The target is a valacyclovir hydrolase-like protein from Ixodidae.

Target sequence: MLKCLKNAKKQLGHKKYNVLGWSDGANTGMILAATYPERIEKLVAFGGNSYIEDIDVQLLEATRNVEQWSKRMREPMEALYGPERFQKLWWDYCDFYKRLLHNQGGDVCRAELAKIRCPTLIVHGGKDPLVTPEHPAYLLRHIALSKLCVIPEGKHNLHLKFPDDFNKLVTDFILG

Starting binder sequence: MKYKNIYGDEVVDVIEKKIGKNVVVYEFKNRKTADALGIDSEKEYAYVYDDKIDKVKKYKLIER

Modelled complex:
Amino acid sequence: MLKCLKNAKKQLGHKKYNVLGWSDGANTGMILAATYPERIEKLVAFGGNSYIEDIDVQLLEATRNVEQWSKRMREPMEALYGPERFQKLWWDYCDFYKRLLHNQGGDVCRAELAKIRCPTLIVHGGKDPLVTPEHPAYLLRHIALSKLCVIPEGKHNLHLKFPDDFNKLVTDFILG
Amino acid sequence: MKYKNIYGDEVVDVIEKKIGKNVVVYEFKNRKTADALGIDSEKEYAYVYDDKIDKVKKYKLIER
Repeated sequence: MLKCLKNAKKQLGHKKYNVLGWSDGANTGMILAATYPERIEKLVAFGGNSYIEDIDVQLLEATRNVEQWSKRMREPMEALYGPERFQKLWWDYCDFYKRLLHNQGGDVCRAELAKIRCPTLIVHGGKDPLVTPEHPAYLLRHIALSKLCVIPEGKHNLHLKFPDDFNKLVTDFILG
Repeated sequence: MKYKNIYGDEVVDVIEKKIGKNVVVYEFKNRKTADALGIDSEKEYAYVYDDKIDKVKKYKLIER
């Protein structure tokens, strides 16, 4: 089971939550919003996908050897987990993608999308090497109250490389 | 920008709207906005949802 989750926000004094999810955290956020529509006020999903196909597995497999990552990408994960544990976690993640495709037809949360009732902001990095533009197109069509914004030079870590643009976009969406 | 389905004859016309310094939205020029649309960063391919088959189809740039 892959668990690359990013922040879920809780607003003090409210019984509803705003959820911000990145990558697999976006997929988890979509499942949460579909499962608990009365508890989720707004959803922000970036770098997510509701299914995978052969190309998605191939793109992730290319990242298997973390020693080939840039130091900027690798070092924060190694600081958090240690180098040996990080490499094993990443191997397990790549293997999970293969099993998901082989055993479950690659479905992640397609059926959940139609159950999402809350306003949803989808943000896509135009140069994301792991998530092709087909995935945000599919999300946009199946999440009724959704909007797609693109940062054309953004990669998978678009919130880290374009923090001012990303933070403004998200803040305007949440507070609007 | 015009894009043609890589396996068929359908052509779509797409507009890029800038809504921030580094933030854009892509829209169909002459179609209802219900169809989902994605564009790669090089603008070589468009990804268009087809509700008849519940799949996203790939289109190649043929005209800027």

All structures and outcomes here are computed predictions, untested by experiment.

Problem: Is predicted binding better after A34L+A36N+L37I+S41N in the binder, or not?

Solution: Not. It's worse, so the starting design remains the baseline. Binder loop residue 41 loses its backbone hydrogen bond to target Gly126, and Asn36 only grazes target Ala137 and Arg141, where alanine sat snugly. These losses may outweigh a new salt bridge from binder Asp51 to target Arg141.

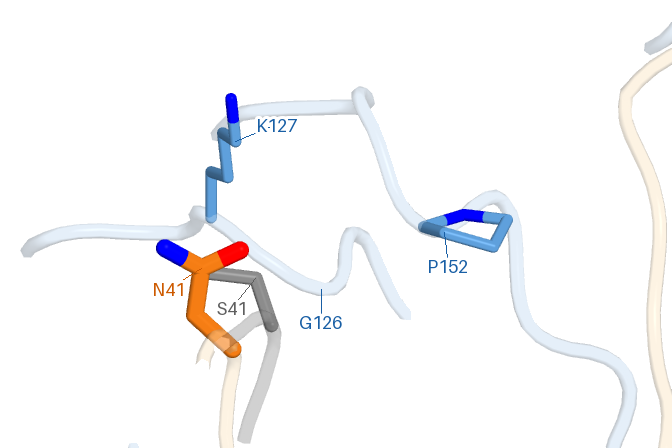
S41N beside target Gly126 and Lys127, with the old side chain gray, the new one orange and target residues blue. These views use one predicted model apiece and draw its polar contacts as dashes; the description keeps to bonds found in a majority of the models.

Problem: Is G38S+S41D+Y47T+D51S likely to be harmful to binding?

Solution: Yes, likely very harmful, and the mutant cannot be placed reliably. In the baseline, binder Tyr47 rests against target Pro133 and Glu134. Threonine probably cannot cover that helix surface as a ring does, though any of the changes could contribute.

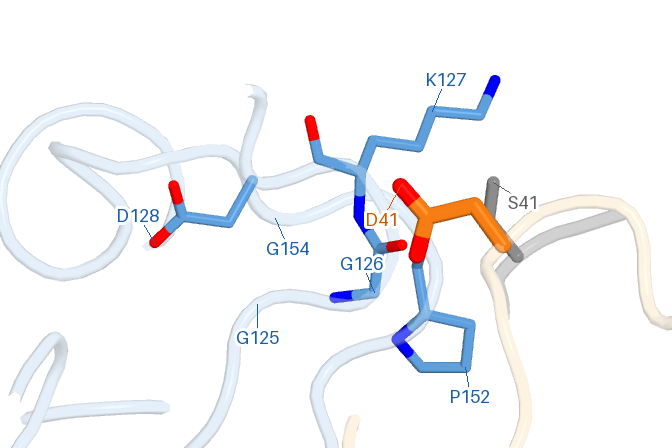
S41D, overlaid on the baseline pose, near target Gly126, Lys127 and Asp128.

Problem: Is the N22F+V24L+A34S mutant predicted to be the better binder here?

Solution: No, predicted far worse, with no dependable bound structure. Phenylalanine cannot reproduce the side-chain hydrogen bond from binder Asn22 to target Asp165. Leucine at binder position 24 may also crowd the place where the backbone pairs with target Val150.

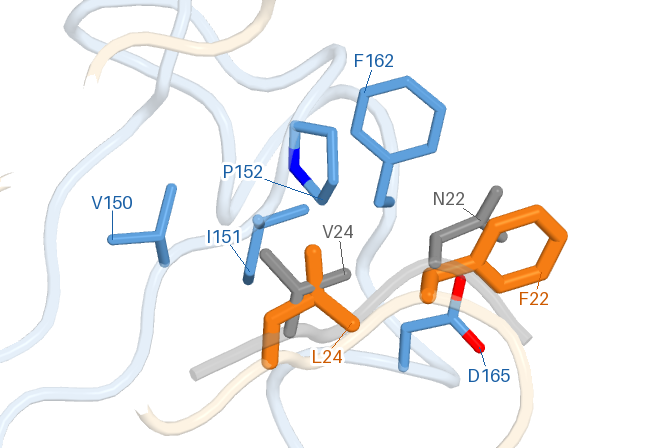
N22F and V24L with target Val150, Pro152, Phe162 and Asp165.

Problem: Is binding expected to be better after A34S alone, or not?

Solution: Better, yes, and this becomes the baseline. Binder loop residue Ala34 brushed target Arg141, while serine makes no lasting contact, so its own contacts do not explain the gain. Binder Asp51 gains a salt bridge to Arg141, which may help, although the first mutant had it too and fared worse.

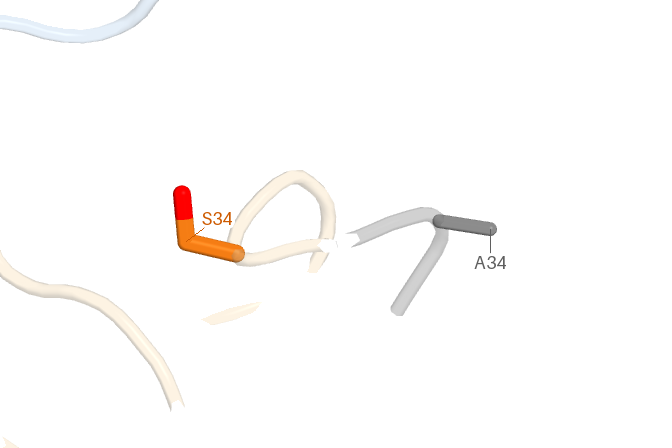
A34S, with the old binder overlaid on the new pose and no target residue close enough to draw.

Problem: Is D54E likely to harm binding?

Solution: Yes, likely severely, and the binder's placement becomes uncertain. Asp54, on a binder strand, hydrogen-bonds to target His142 in the baseline. Glutamate keeps the charge but adds a methylene, which suggests that reach or geometry matters here.

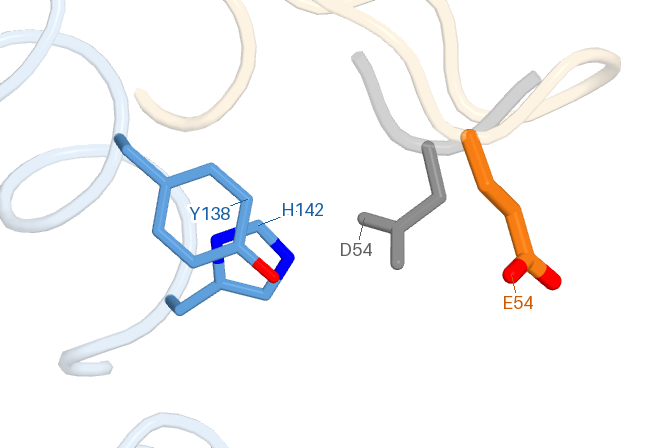
D54E, overlaid on the baseline pose, with target Tyr138 and His142.

Problem: Is S41G+E42D+K55R predicted to make the better binder?

Solution: Yes, predicted better, and all three changes join the baseline. Binder Gly41 gives up serine's packing against target Gly126 and Lys127 but keeps the backbone hydrogen bond to Gly126. Binder residue 42 loses a faint contact with Lys127. Binder Arg55 forms a salt bridge to target Glu53, where lysine had no steady partner. That bridge or glycine's backbone freedom could explain the gain, but neither is tested alone.

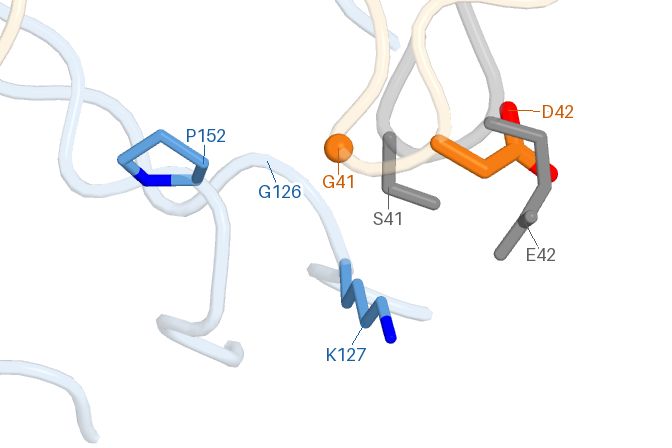
S41G and E42D beside target Gly126, Lys127 and Pro152.

Problem: Is modelled binding better after S34A+A36F+L37I+Y47E, or not?

Solution: Not. It's far worse, and no trustworthy complex emerges. Phenylalanine may be too bulky where binder Ala36 meets target Ala137 and Arg141. Binder Glu47 would replace a packing ring with a negative charge beside target Glu134. The helpful A34S is also undone.

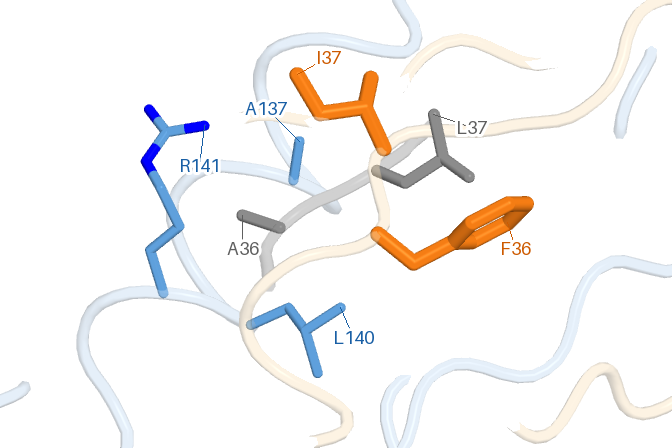
A36F and L37I with target Ala137, Leu140 and Arg141.

Problem: Is I39M+Y49N+D54E likely to be harmful to binding?

Solution: Yes, likely very harmful, leaving the binding mode unresolved. Binder Tyr49 lies against target Tyr138, Arg141 and His142 and hydrogen-bonds to the histidine, a span asparagine probably cannot cover. However, D54E was already damaging alone and might account for the result.

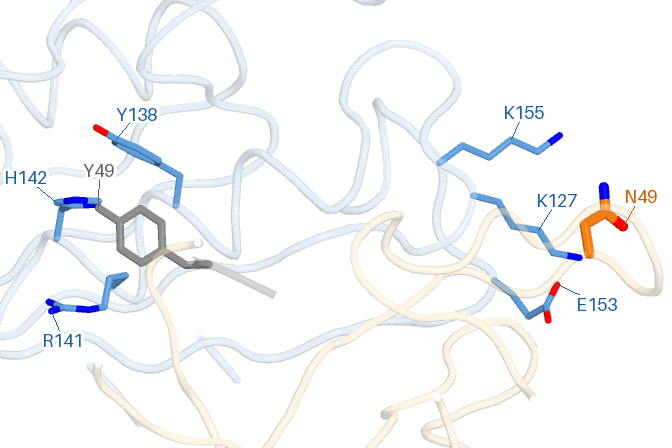
Y49N, overlaid on the baseline pose, with target Tyr138, Arg141 and His142.

Problem: Is the V56I mutant predicted to be the better binder?

Solution: No, predicted far worse, without a reliable docking position. Binder strand residue Val56 nestles against target Glu134 and Tyr138. Isoleucine is similarly hydrophobic and branched but one carbon larger, so the site may have little spare room.

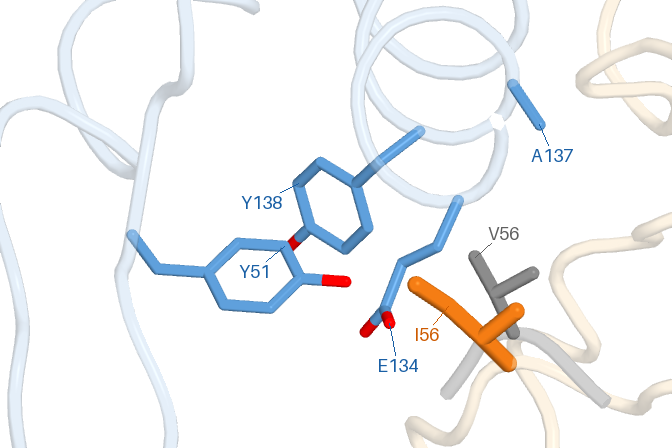
V56I, overlaid on the baseline pose, with target Glu134, Ala137 and Tyr138.

Problem: Does predicted binding improve after Y49G, or not?

Solution: It does not. It's far worse, and the fit becomes uncertain. Glycine removes the binder ring that covers target Tyr138, Arg141 and His142, along with its hydrogen bond. This isolates the value of Tyr49, though glycine could also weaken the binder's own strand.

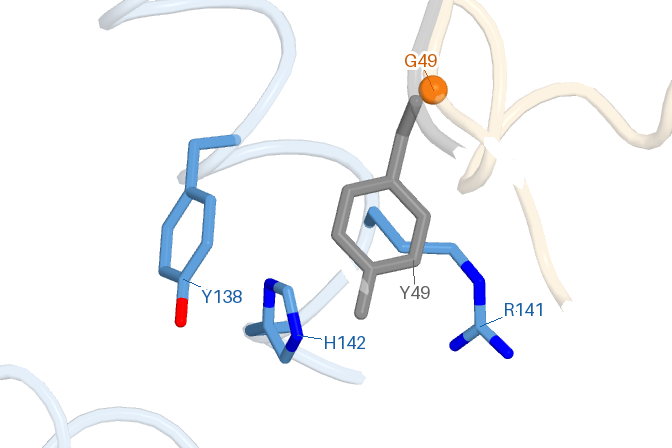
Y49G, overlaid on the baseline pose, facing target Tyr138, Arg141 and His142.

Problem: Is Y26W+Y47F+D51E likely to hurt binding?

Solution: Yes, likely a great deal, with no convincing bound arrangement. Each change looks conservative, but each alters a contact: binder Tyr26 with target Val150, binder Tyr47 with target Pro133 and Glu134, and the salt bridge from binder Asp51 to target Arg141. Their effects cannot be separated.

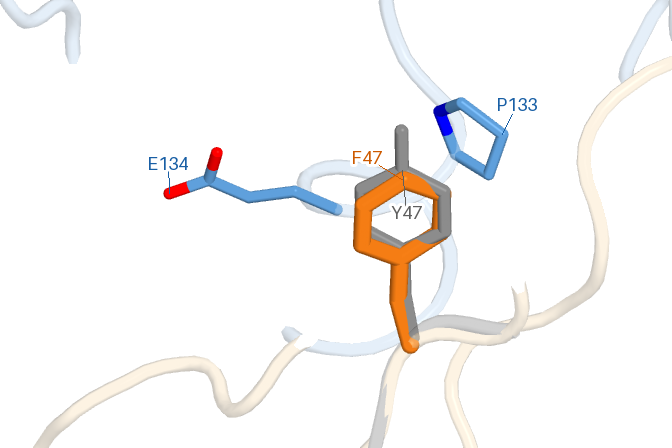
Y47F, overlaid on the baseline pose, beside target Pro133 and Glu134.

Problem: Is the V24P+G41S+L61K mutant predicted to bind better than the baseline?

Solution: No, predicted much worse, and its position on the target is unclear. Binder Val24 pairs backbone to backbone with target Val150. Proline lacks an amide hydrogen and suits strands poorly, making it the leading suspect. Binder Ser41 was compatible with earlier complexes, and Leu61 has no persistent target contact.

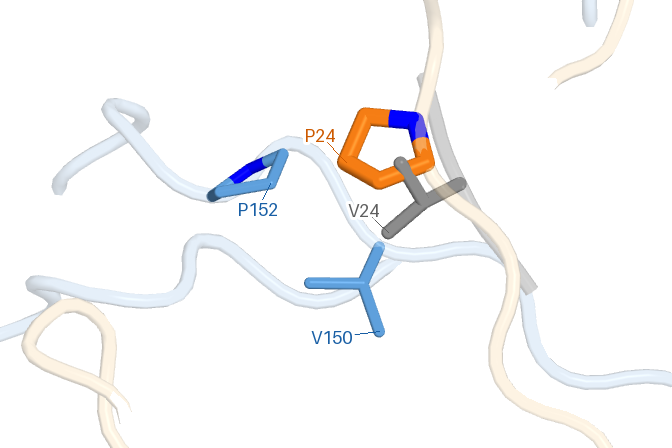
V24P, overlaid on the baseline pose, with target Val150 and Pro152.

Problem: Is computed binding better after Y47W, or not?

Solution: Not. It's far worse. The binder's tryptophan still lies against target Pro133 and Glu134, as tyrosine did, so the contacts do not explain the drop. Being aromatic is apparently not enough at this strand position.

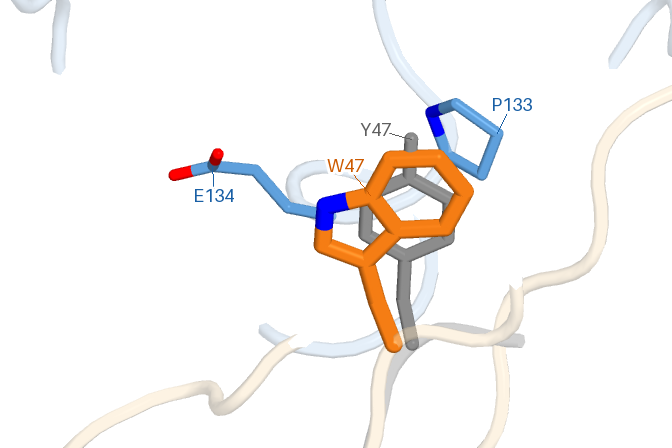
Y47W beside target Pro133 and Glu134.

Problem: Is N22Y+I39Y+D51N likely to be harmful to binding?

Solution: Yes, likely highly harmful, and the complex is poorly defined. The binder gives up Asn22, which hydrogen-bonds to target Asp165, and the charge at position 51 that pairs with target Arg141. Either loss could matter, as could a bulky ring where binder Ile39 skims target Pro133.

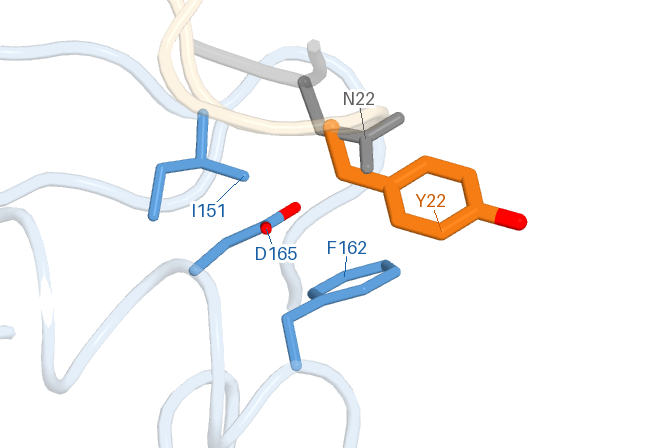
N22Y with target Ile151, Phe162 and Asp165.

Problem: Is D35E+L37V+Y47F predicted to give the better binder?

Solution: No, predicted far worse, with no secure placement. Binder Asp35 has no steady partner, and binder Leu37 only brushes target Ala137, Leu140 and Leu148. Both mutants containing Y47F fare badly, hinting that the binder's tyrosine hydroxyl matters, but that change is never tested alone.

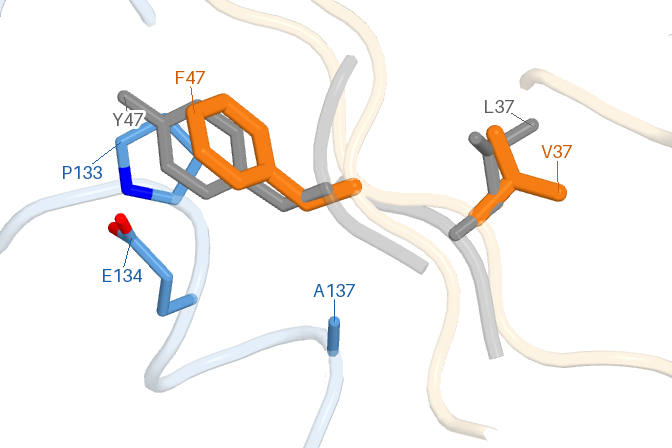
Y47F and L37V with target Pro133, Glu134 and Ala137.

Problem: Is binding expected to be better after K21L+V23L+S34D, or not?

Solution: Not. It's much worse, and the mutant has no dependable orientation. Binder strand residue Val23 sits against target Asp165 and Leu169, where leucine may fit poorly. The binder also loses the favorable Ser34 and the positive charge of Lys21 near target Asp165.

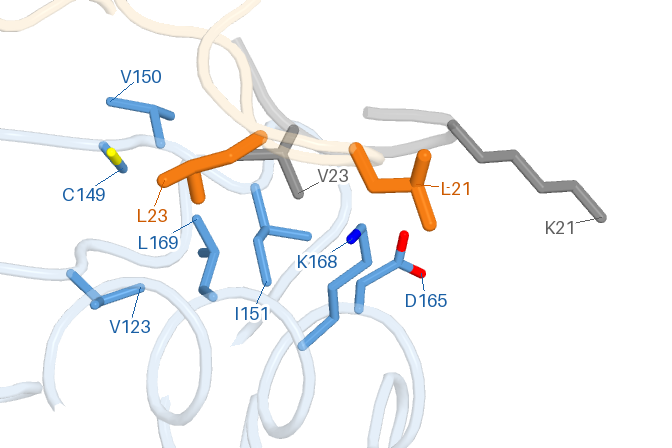
V23L and K21L, overlaid on the baseline pose, near target Asp165, Lys168 and Leu169.

Problem: Is V25W+D40F+G41K+D51W likely to harm binding?

Solution: Yes, likely severely, with no credible complex to inspect. Large rings replace binder residues that only graze the target, Val25 at Leu148 and Cys149 and Asp40 at Gly126 and Pro133. Crowding is plausible. So are disturbance of binder Gly41's backbone bond and loss of binder Asp51's salt bridge.

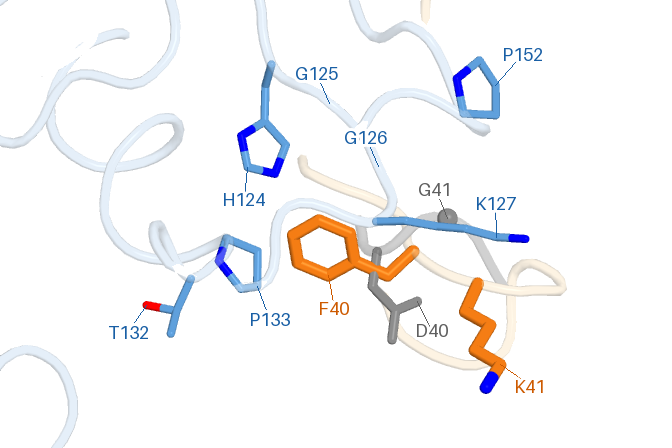
D40F and G41K near target Gly126, Lys127 and Pro133.

Problem: Is the V24A+A36G+G38A+I39V mutant predicted to be the better binder here?

Solution: Yes, predicted better, and it becomes the baseline. Binder Ala38 settles against target Pro133 and Ala137, which glycine hardly reached, while binder Gly36 eases off target Ala137 and Arg141. Binder Asp35 gains a salt bridge to that arginine. Binder Ala24 sheds valine's packing but keeps the backbone bond to target Val150, which binder Val39 now brushes. A closer fit to the target helix may outweigh the lost backbone hydrogen bond from binder Asn22 to target Asp165, but no single change can take the credit.

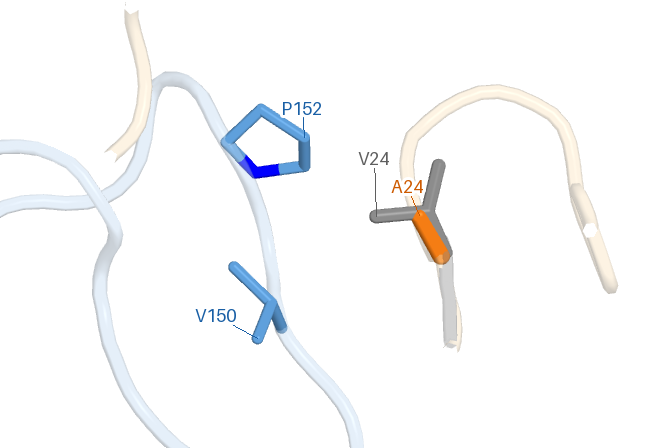
V24A beside target Val150 and Pro152.

Problem: Is predicted binding better after Y59H, or not?

Solution: Not. It's far worse, and the binder can no longer be placed with confidence. Binder Tyr59 makes no lasting target contact, so the interface offers no explanation. It may support the binder's own fold from its strand.

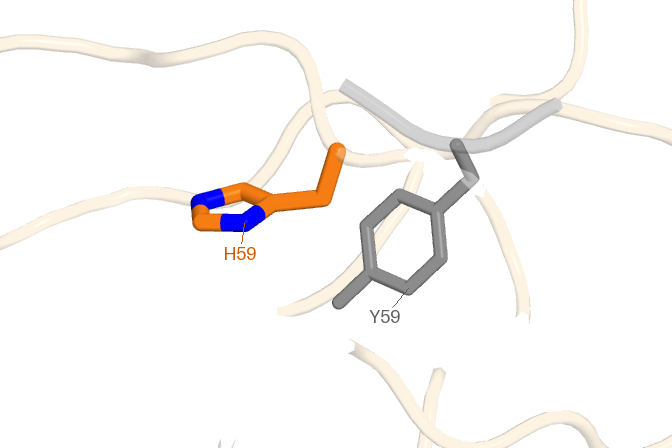
Y59H, with no target residue close enough to draw.

The best design carries V24A+A34S+A36G+G38A+I39V+S41G+E42D+K55R. It is predicted to bind far better than the start, with a confidently modelled interface.

Final binder sequence: MKYKNIYGDEVVDVIEKKIGKNVAVYEFKNRKTSDGLAVDGDKEYAYVYDDKIDRVKKYKLIER

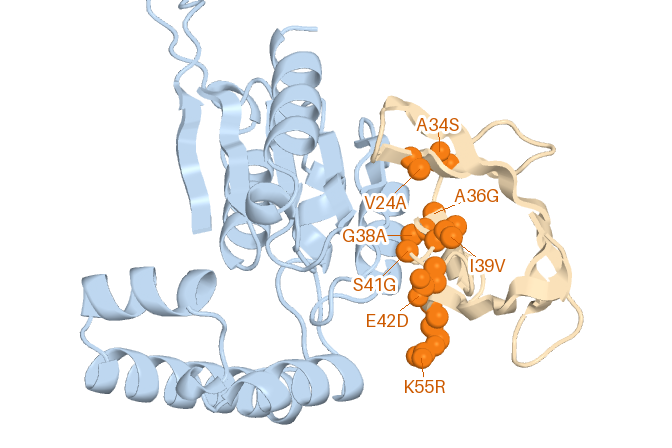
The whole final complex, with the target pale blue, the binder pale orange and side chains that differ from the start as orange spheres.

The predictions favor a binder held by backbone hydrogen bonds from position 24 to target Val150 and from position 41 to target Gly126. Alanine and glycine, respectively, suffice there. Around the strand pairing, binder Asn22 supplies a polar partner for target Asp165, while binder Val23 and Tyr26 offer hydrophobic surfaces to target Leu169 and Val150.

Against the target helix from Pro133 to His142, the favored binder side chains are closely sized: alanine at 38, tyrosines at 47 and 49, and valine at 56. Acidic loop residues complete the final interface, with binder Asp35 and Asp51 bridging to target Arg141, and binder Asp42 now bridging to target Lys127. The binder also does better with serine than alanine at 34, and with tyrosine than histidine at 59, despite little or no target contact.

The clearest changes to avoid are Y47W, Y49G, D54E, V56I and Y59H, each predicted to be very costly alone. With less certainty, since they come only in combinations, the predictions also disfavor proline at binder position 24, aromatic rings at 22, larger residues at 36 and replacement of Asp51.